Minibinder variants against a Bacillaceae M67 family peptidase

Target, an M67 family peptidase from Bacillaceae: MDQNKKKQVCFLWKEAYDEMIRHCLQASPLEACGLLSGKGSSCEKVWRMINVEKSELSFAMDLGEMDRTFAAMKLADHKFTGIYHSHPTALPIPSDEDIRHSIYPHAFYFIISLKEPKPQVACYLIDQLEAAEVEIVIL

Starting minibinder and first reference: MKLSRRERREEEREQERESYRTLQNLFIKASENGYILDREALAKVPDSPELRELIRLVKRRAAELAAQ

The predicted pose of the binder on its target:
């Protein structure tokens, strides 16, 4: 069907996929968060971030840590390509708060749910207060 | 007002989180745009240590970029 052809695709390296999952599991029951980078638009490297809210239901990143991380991405010849956080007890669906505060039209937005024993990962592009789910292709 | 005392405290905490998320978003946008801050957006954010840190970080990076 033609509607399936409009779905965006995110290329995610297996090592980055595994690292996100590992971080989220290790932080549980607190929300974990972090950034992703790569060459071009792919998500190749995970940068774990401290959740300064130390909460099971919300997250925030330290501005200084974000600054140093962006500088490290530049040194690695990488661009900022994604952001992630975990839902320890909810489905991998962005909340209204997630959508309202996400203004990263060029970055992939990952949500890792730990609600079920097997982690569930979903990816979105969020623009103009709308979230569109994208397909993840693990490389 | 229909909010209980607990609900009012939760609303205040949510407002604080929303303010900080705004600063994070502004920083990310600045980092993608040559470290230029949106002055109109900044004027809407209450003064805070976190806002002052955002401005300091952005100004430092802008100066470094201009020196390249």
């Amino acid at each position: 069907m033609d509607q399936n052809k409009k779905k965006q695709v995110c290329f995610l390296w297996k090592e980055a996929y595994d690292e996100m999952i590992r971080h989220c599991l290790q932080a549980s029951p607190l929300e974990a968060c972090g950034l992703l980078s790569g060459k071009g638009s792919s998500c190749e490297k995970v940068w774990r971030m401290i959740n300064v809210e130390k909460s099971e239901l919300s997250f925030a990143m330290d501005l200084g840590e974000m600054d140093r991380t962006f500088a490290a991405m530049k040194l690695a010849d990488h661009k900022f390509t994604g952001i992630y956080h975990s839902h320890p007890t909810a489905l991998p669906i962005p909340s209204d708060e997630d959508i309202r505060h996400s203004i990263y039209p060029h970055a992939f937005y990952f949500i890792i749910s730990l609600k079920e024993p097997k982690p569930q990962v979903a990816c979105y592009l969020i623009d103009q207060l709308e979230a569109a789910e994208v397909e993840i292709v693990i490389l | 007002m229909k909010l209980s005392r607990r609900e009012r405290r939760e609303e205040e905490r949510e407002q604080e989180r929303e303010s900080y998320r705004t600063l994070q978003n502004l920083f990310i946008k600045a980092s993608e745009n040559g470290y230029i801050l949106d002055r109109e957006a900044l004027a809407k954010v209450p003064d805070s240590p976190e806002l002052r840190e955002l401005i300091r970080l952005v100004k430092r990076r802008a100066a470094e970029l201009a020196a390249q």

All structures and binding effects here were predicted by a model, so they are presumably fair guesses but not measurements.

1. The first candidate combined F27H and R61Q. In binder helix 1, F27 lay against target L63, M66, D67 and F70, while R61 in helix 3 formed a salt bridge with target D67. The pair was predicted to diminish binding. The candidate could not be placed reliably, leaving its contacts unknown. A polar ring on a largely hydrophobic patch, the loss of a charge pair, or both may have been responsible.

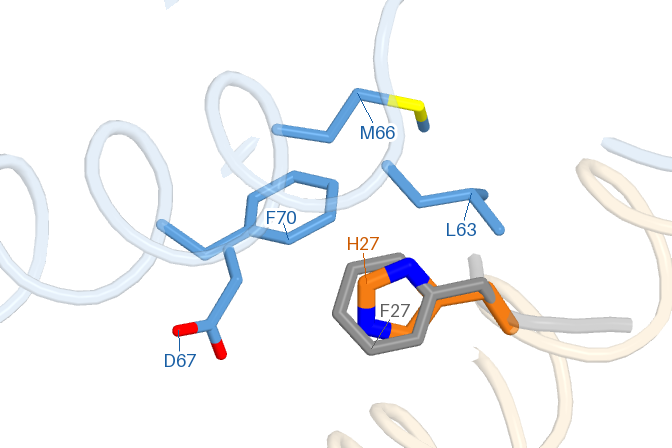
F27H overlaid on the reference pose, with the old side chain in gray, the new one in orange and target L63, M66, D67 and F70 in blue. These views use one predicted model apiece and draw its polar contacts as dashes; the discussion ignores those that don't recur across predictions.

2. Y35L changed a binder loop residue that grazed target F70, and R61A removed the arginine paired with target D67. The calculation disfavored this candidate. No dependable binding mode emerged. Alanine cannot form the salt bridge, which offered a plausible reason, although the two mutations were not separated.

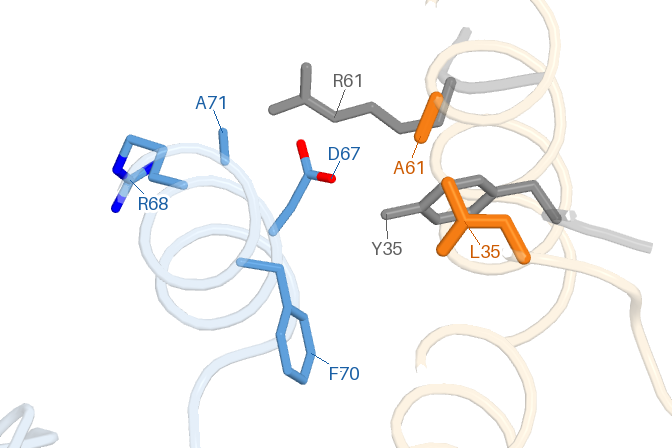
R61A and Y35L with target D67, R68, F70 and A71.

3. F27R and S31K placed two positive charges in helix 1, where F27 had contacted target L63, M66, D67 and F70, and S31 had rested on F70. The candidate was predicted to bind more weakly than the reference. Its position on the target was uncertain, but long, charged side chains were probably a poor match for this mostly nonpolar surface.

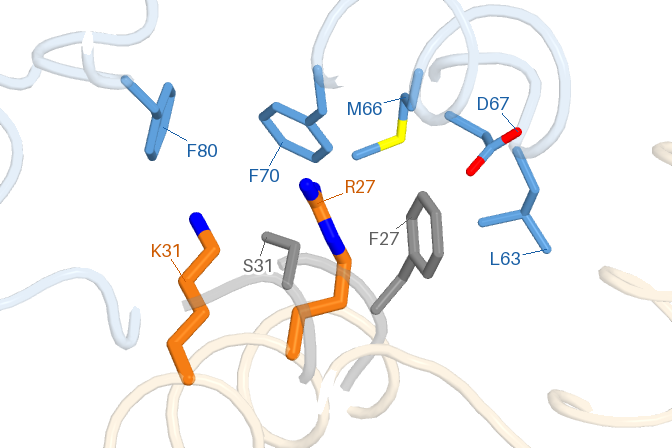
F27R and S31K superimposed on the reference pose, with target L63, M66, D67, F70 and F80.

4. E53I replaced a glutamate in binder helix 3 that sat near another acid, target D62. The result was inferior by the score. Removing a like charge might have been expected to help, and without a trustworthy pose there were no contacts to explain why it did not.

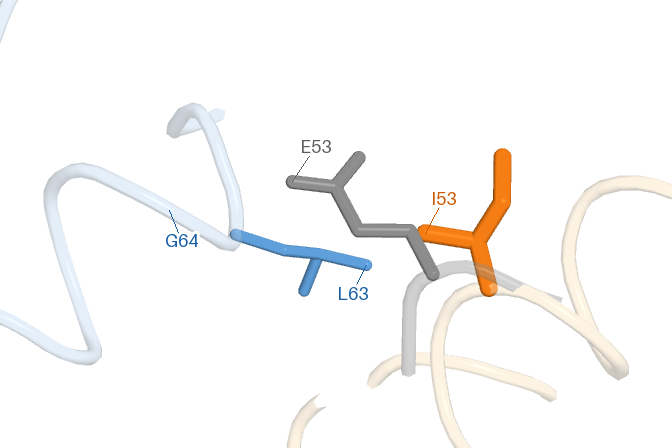
Binder mutation E53I overlaid on the reference pose, near target L63 and G64.

5. E50M, also in helix 3, altered a residue that only brushed target L63. The mutation was predicted to diminish binding. The model did not settle on a placement, so whether methionine reached the target leucine remained unknown.

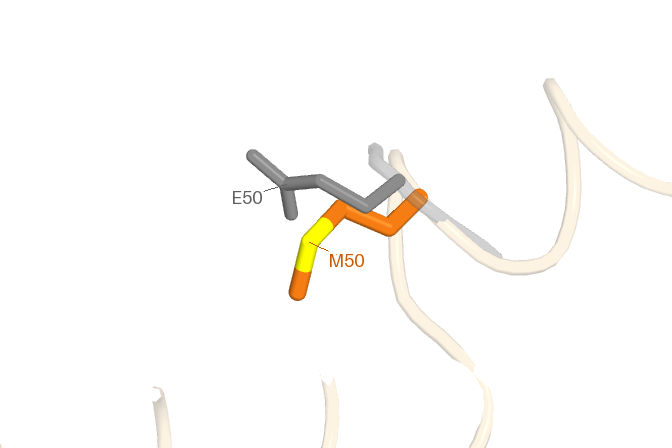
E50M, with no target residue near enough to draw.

6. E50S put a small polar side chain at the same position, in place of the glutamate that skimmed target L63. This candidate was disfavored by the calculation, and the starting design remained the reference. Again the pose was unreliable. Such sensitivity to a peripheral residue suggested that the starting interface was only marginally stable in the model.

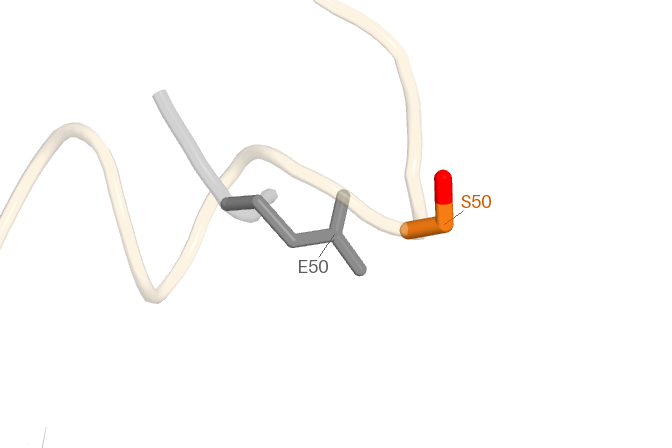
E50S superimposed on the reference pose, with no target residue in drawing range.

7. F27L exchanged the aromatic ring lying against target L63, M66, D67 and F70 for a smaller aliphatic side chain. The candidate was predicted to bind far more tightly and became the reference. L27 kept the contacts with L63, M66 and D67 but no longer reached F70. Elsewhere, binder L23 met target L63, binder R61 packed against target D67, and the backbone of binder S31 hydrogen-bonded to target K74. Binder E18 lost its salt bridge to target R100, and binder R21 its packing against target F59. Leucine probably let the helix seat better while preserving the hydrophobic character that histidine and arginine lacked.

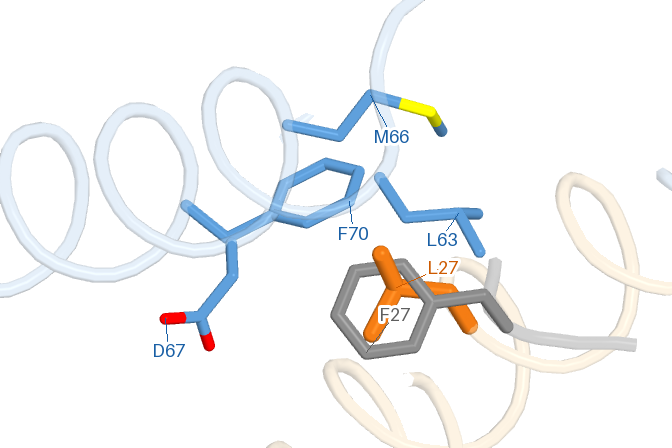
F27L with target L63, M66, D67 and F70.

8. N25G and E32V were made together in helix 1. N25 had hydrogen-bonded to the backbone of target H101 and touched target I103, while E32 had leaned on target Y104. The pair was predicted to boost binding, and both mutations were carried forward. G25 made only glancing contact with I103, V32 nestled against target F80 and Y104, and binder E18 gained a hydrogen bond to H101. Valine plausibly suited the aromatic patch better than a carboxylate did, but neither mutation was tested alone.

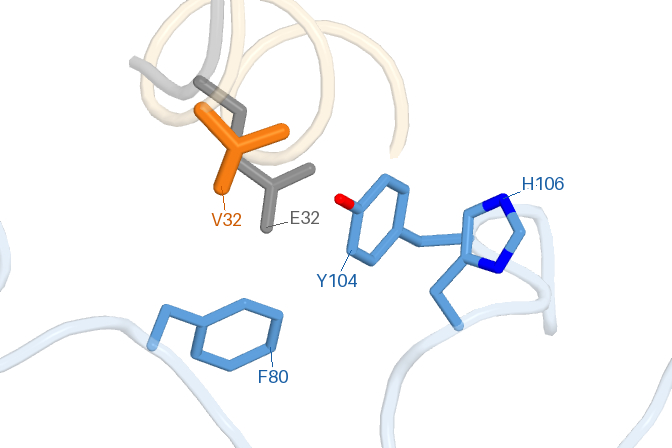
E32V with target F80, Y104 and H106.

9. L51K changed a helix 3 residue that had no consistent contact with the target. The candidate was superior by the score and took over as the reference. K51 made no lasting contact either, so the interface did not explain the gain. An effect on the binder's own surface or fold was one possibility.

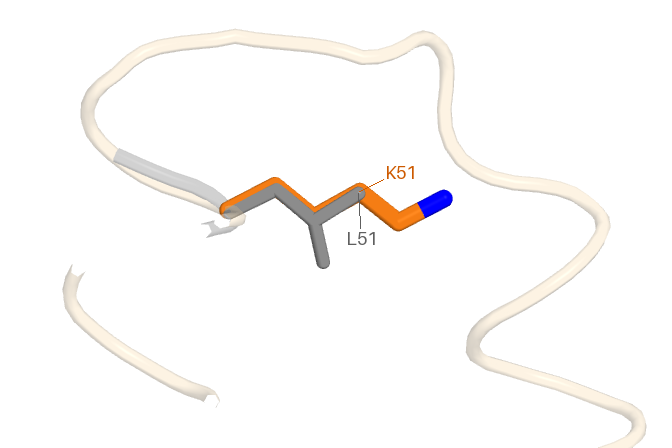
L51K, with no target residue close enough to show.

10. E18D and R21P both fell in helix 1. E18 had formed a salt bridge with target R100 and a hydrogen bond with target H101. R21 had paired with target E53 and E97, hydrogen-bonded to the backbone of target F59 and rested against H101. Binding was predicted to be much weaker. D18 kept only the salt bridge, P21 had no stable partner, and the binder shifted. Binder T22 and Q24 picked up target H101 and L63, respectively, but binder Y20 lost its packing against target A60 and M61 and its hydrogen bond to the M61 backbone. Proline, which lacks a backbone NH, may have distorted the helix, though a cost from E18D could not be excluded.

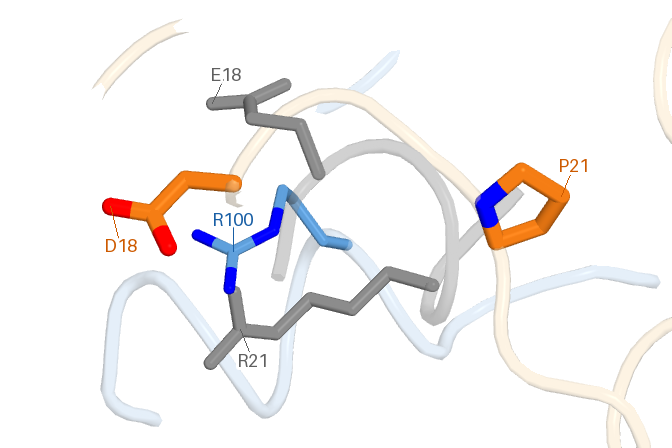
R21P and E18D with target R100, the reference binder overlaid on the candidate's pose.

11. R17K swapped one basic residue for another at a helix 1 position in faint contact with target E53. Predicted binding was essentially unchanged, and the reference was retained. K17 touched that glutamate just as lightly, consistent with a conservative change at the rim of the interface.

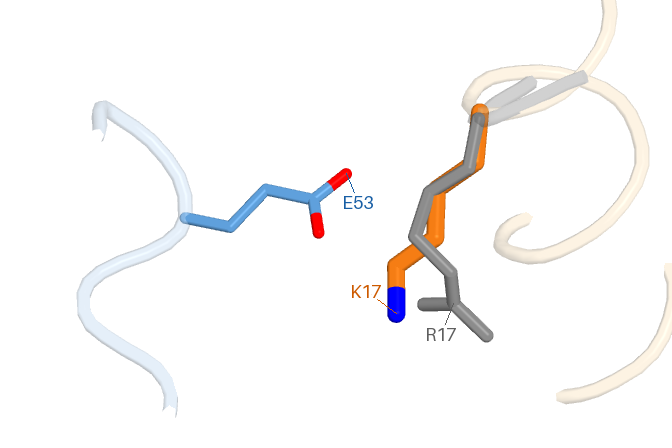
R17K beside target E53.

12. K29L introduced a hydrophobic side chain in helix 1, where lysine had made no regular target contact. The candidate was about level with the reference by the score and was not adopted. L29 packed against target I103 and Y104, while binder Y35 lost its packing against target K74. The gain and the loss may have offset each other.

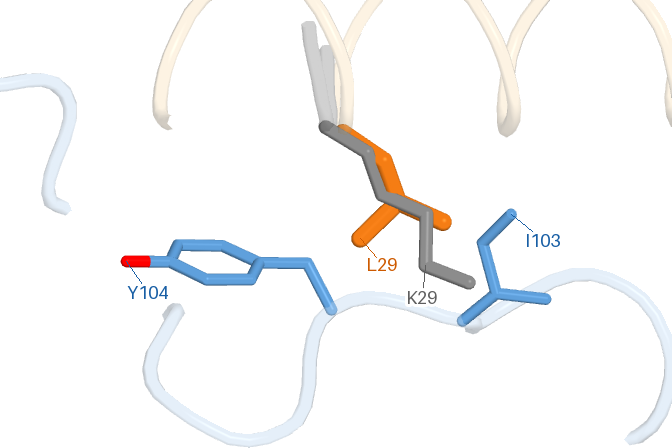
K29L with target I103 and Y104.

13. R21K was combined with Q24V in helix 1. R21 had engaged target E53, F59, E97 and H101, while Q24 had fitted against target A60, M61 and M66 and hydrogen-bonded to the M61 backbone. The calculation strongly disfavored the pair. K21 preserved both salt bridges but not the hydrogen bond to F59, and V24 touched only M66. Farther along, binder S31 and Y35 lost their hold on target K74. Valine is short, is a poor helix former and cannot hydrogen-bond through its side chain, making Q24V the likelier cause, although it was not isolated.

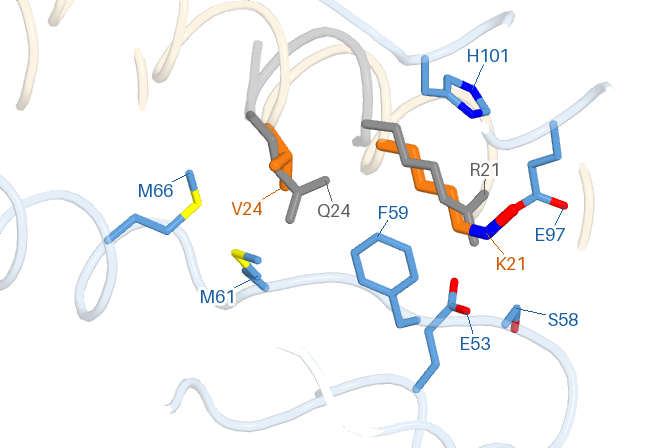
R21K and Q24V with target E53, S58, F59, M61, M66, E97 and H101.

14. E50M was tried on the current reference, in which binder E50 still only grazed target L63. The candidate was inferior by the score. This time a pose was available, and it showed M50 making equally scant contact with L63. The contacts gave no reason for the result, but both methionine and serine had now fared worse than glutamate here.

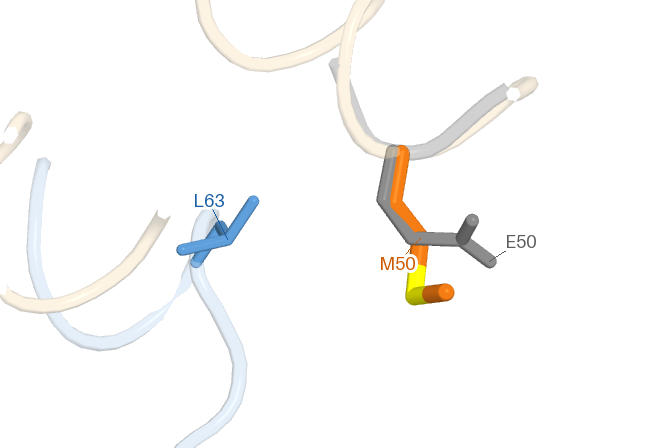
E50M near target L63.

15. R61E reversed the charge of the helix 3 arginine that lay against target D67 and formed a salt bridge with it. The mutation was predicted to diminish binding sharply. E61 stayed next to D67, so an attraction had probably become a repulsion. Binder L26 gained contact with target I103, but binder Q24 left target A60, and the hydrogen bonds from binder S31 and Y35 to target K74 disappeared. The result agreed with candidates 1 and 2, which had also lacked this positive charge.

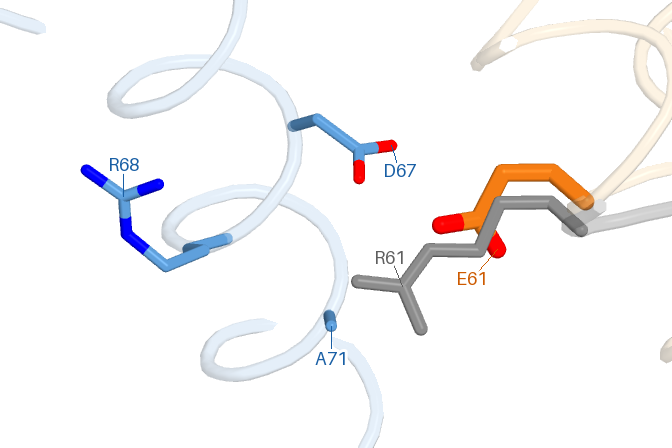
R61E with target D67, R68 and A71.

16. R21E reversed the charge of the helix 1 arginine that bridged target E53 and E97 and also contacted target F59 and H101. The calculation rated the candidate about the same as the reference, which stayed in place. E21 hydrogen-bonded to H101 and packed against it, while binder E18 lost its bonds to target R100 and H101, and binder Q24 lost target A60. These salt bridges may have been worth little, as is common for solvent-exposed pairs, or the new hydrogen bond may have compensated. This tolerance suggested that losing arginine was not in itself the problem in candidates 10 and 13.

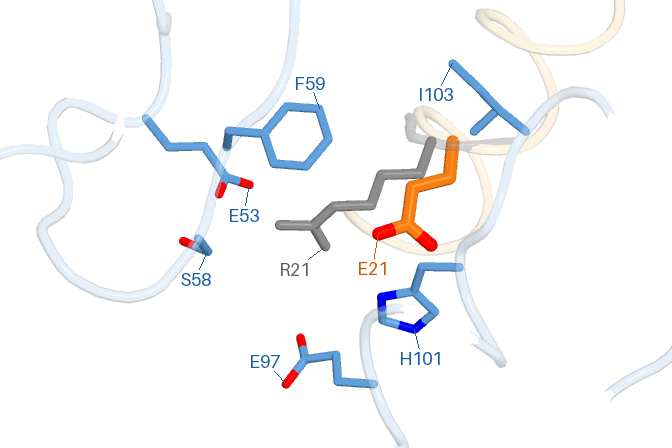
R21E with target E53, S58, F59, E97, H101 and I103.

17. Y35D put an acid in the binder loop, where tyrosine had lain along target K74 and hydrogen-bonded to it. The candidate was predicted to bind far more weakly. D35 scarcely reached K74, and the backbone hydrogen bond from binder S31 to that lysine was also lost. Despite its complementary charge, aspartate was probably too short to stand in for the ring and its hydroxyl.

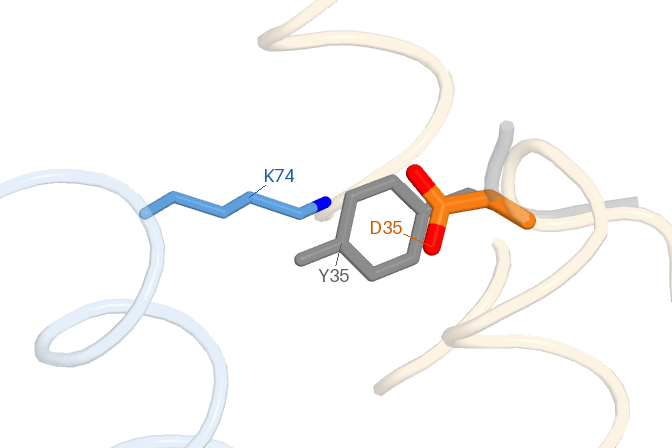
Y35D with target K74.

The best design overall was candidate 9, which carried N25G, F27L, E32V and L51K and had a confidently modelled interface. It was predicted to bind far more tightly than the starting design.

Final sequence: MKLSRRERREEEREQERESYRTLQGLLIKASVNGYILDREALAKVPDSPEKRELIRLVKRRAAELAAQ

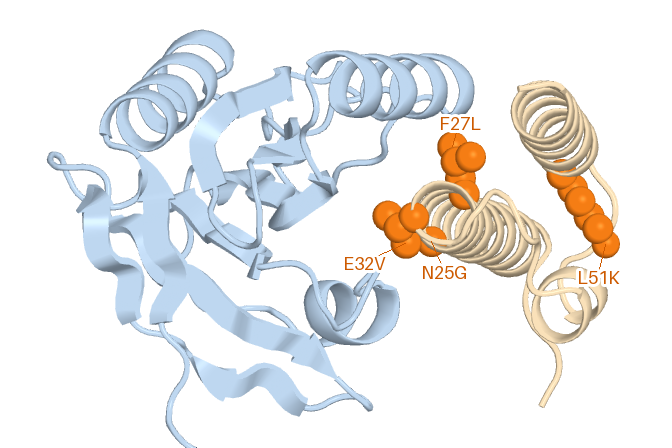
The whole final complex, with the target in pale blue, the binder in pale orange and the side chains that differ from the start as orange spheres.

The predictions favored a binder whose helix 1 covered the target's hydrophobic surface with medium-sized aliphatic side chains. Binder L23 and L27 met target L63, binder I28 spanned target M66, F70, F80 and Y104, and binder V32, favored together with G25, lay on F80 and Y104. The clearest preference was for leucine over phenylalanine at position 27. Beside this core, binder Y20 and Q24 hydrogen-bonded to the target backbone around M61, and candidates that lost either bond to M61 were strongly disfavored. The calculation also preferred tyrosine at binder position 35, reaching target K74, and positive charge facing target D67, supplied by binder R60 and R61. For reasons the contacts left open, it favored K51 and the original E50 and E53 in the binder.

The predictions argued against acids at binder positions 35 and 61. On the less direct evidence of paired mutations, they also argued against polar or charged residues at 27, valine at 24 and proline at 21. Lysine at 17, glutamate at 21 and leucine at 29 were tolerated but brought no predicted gain.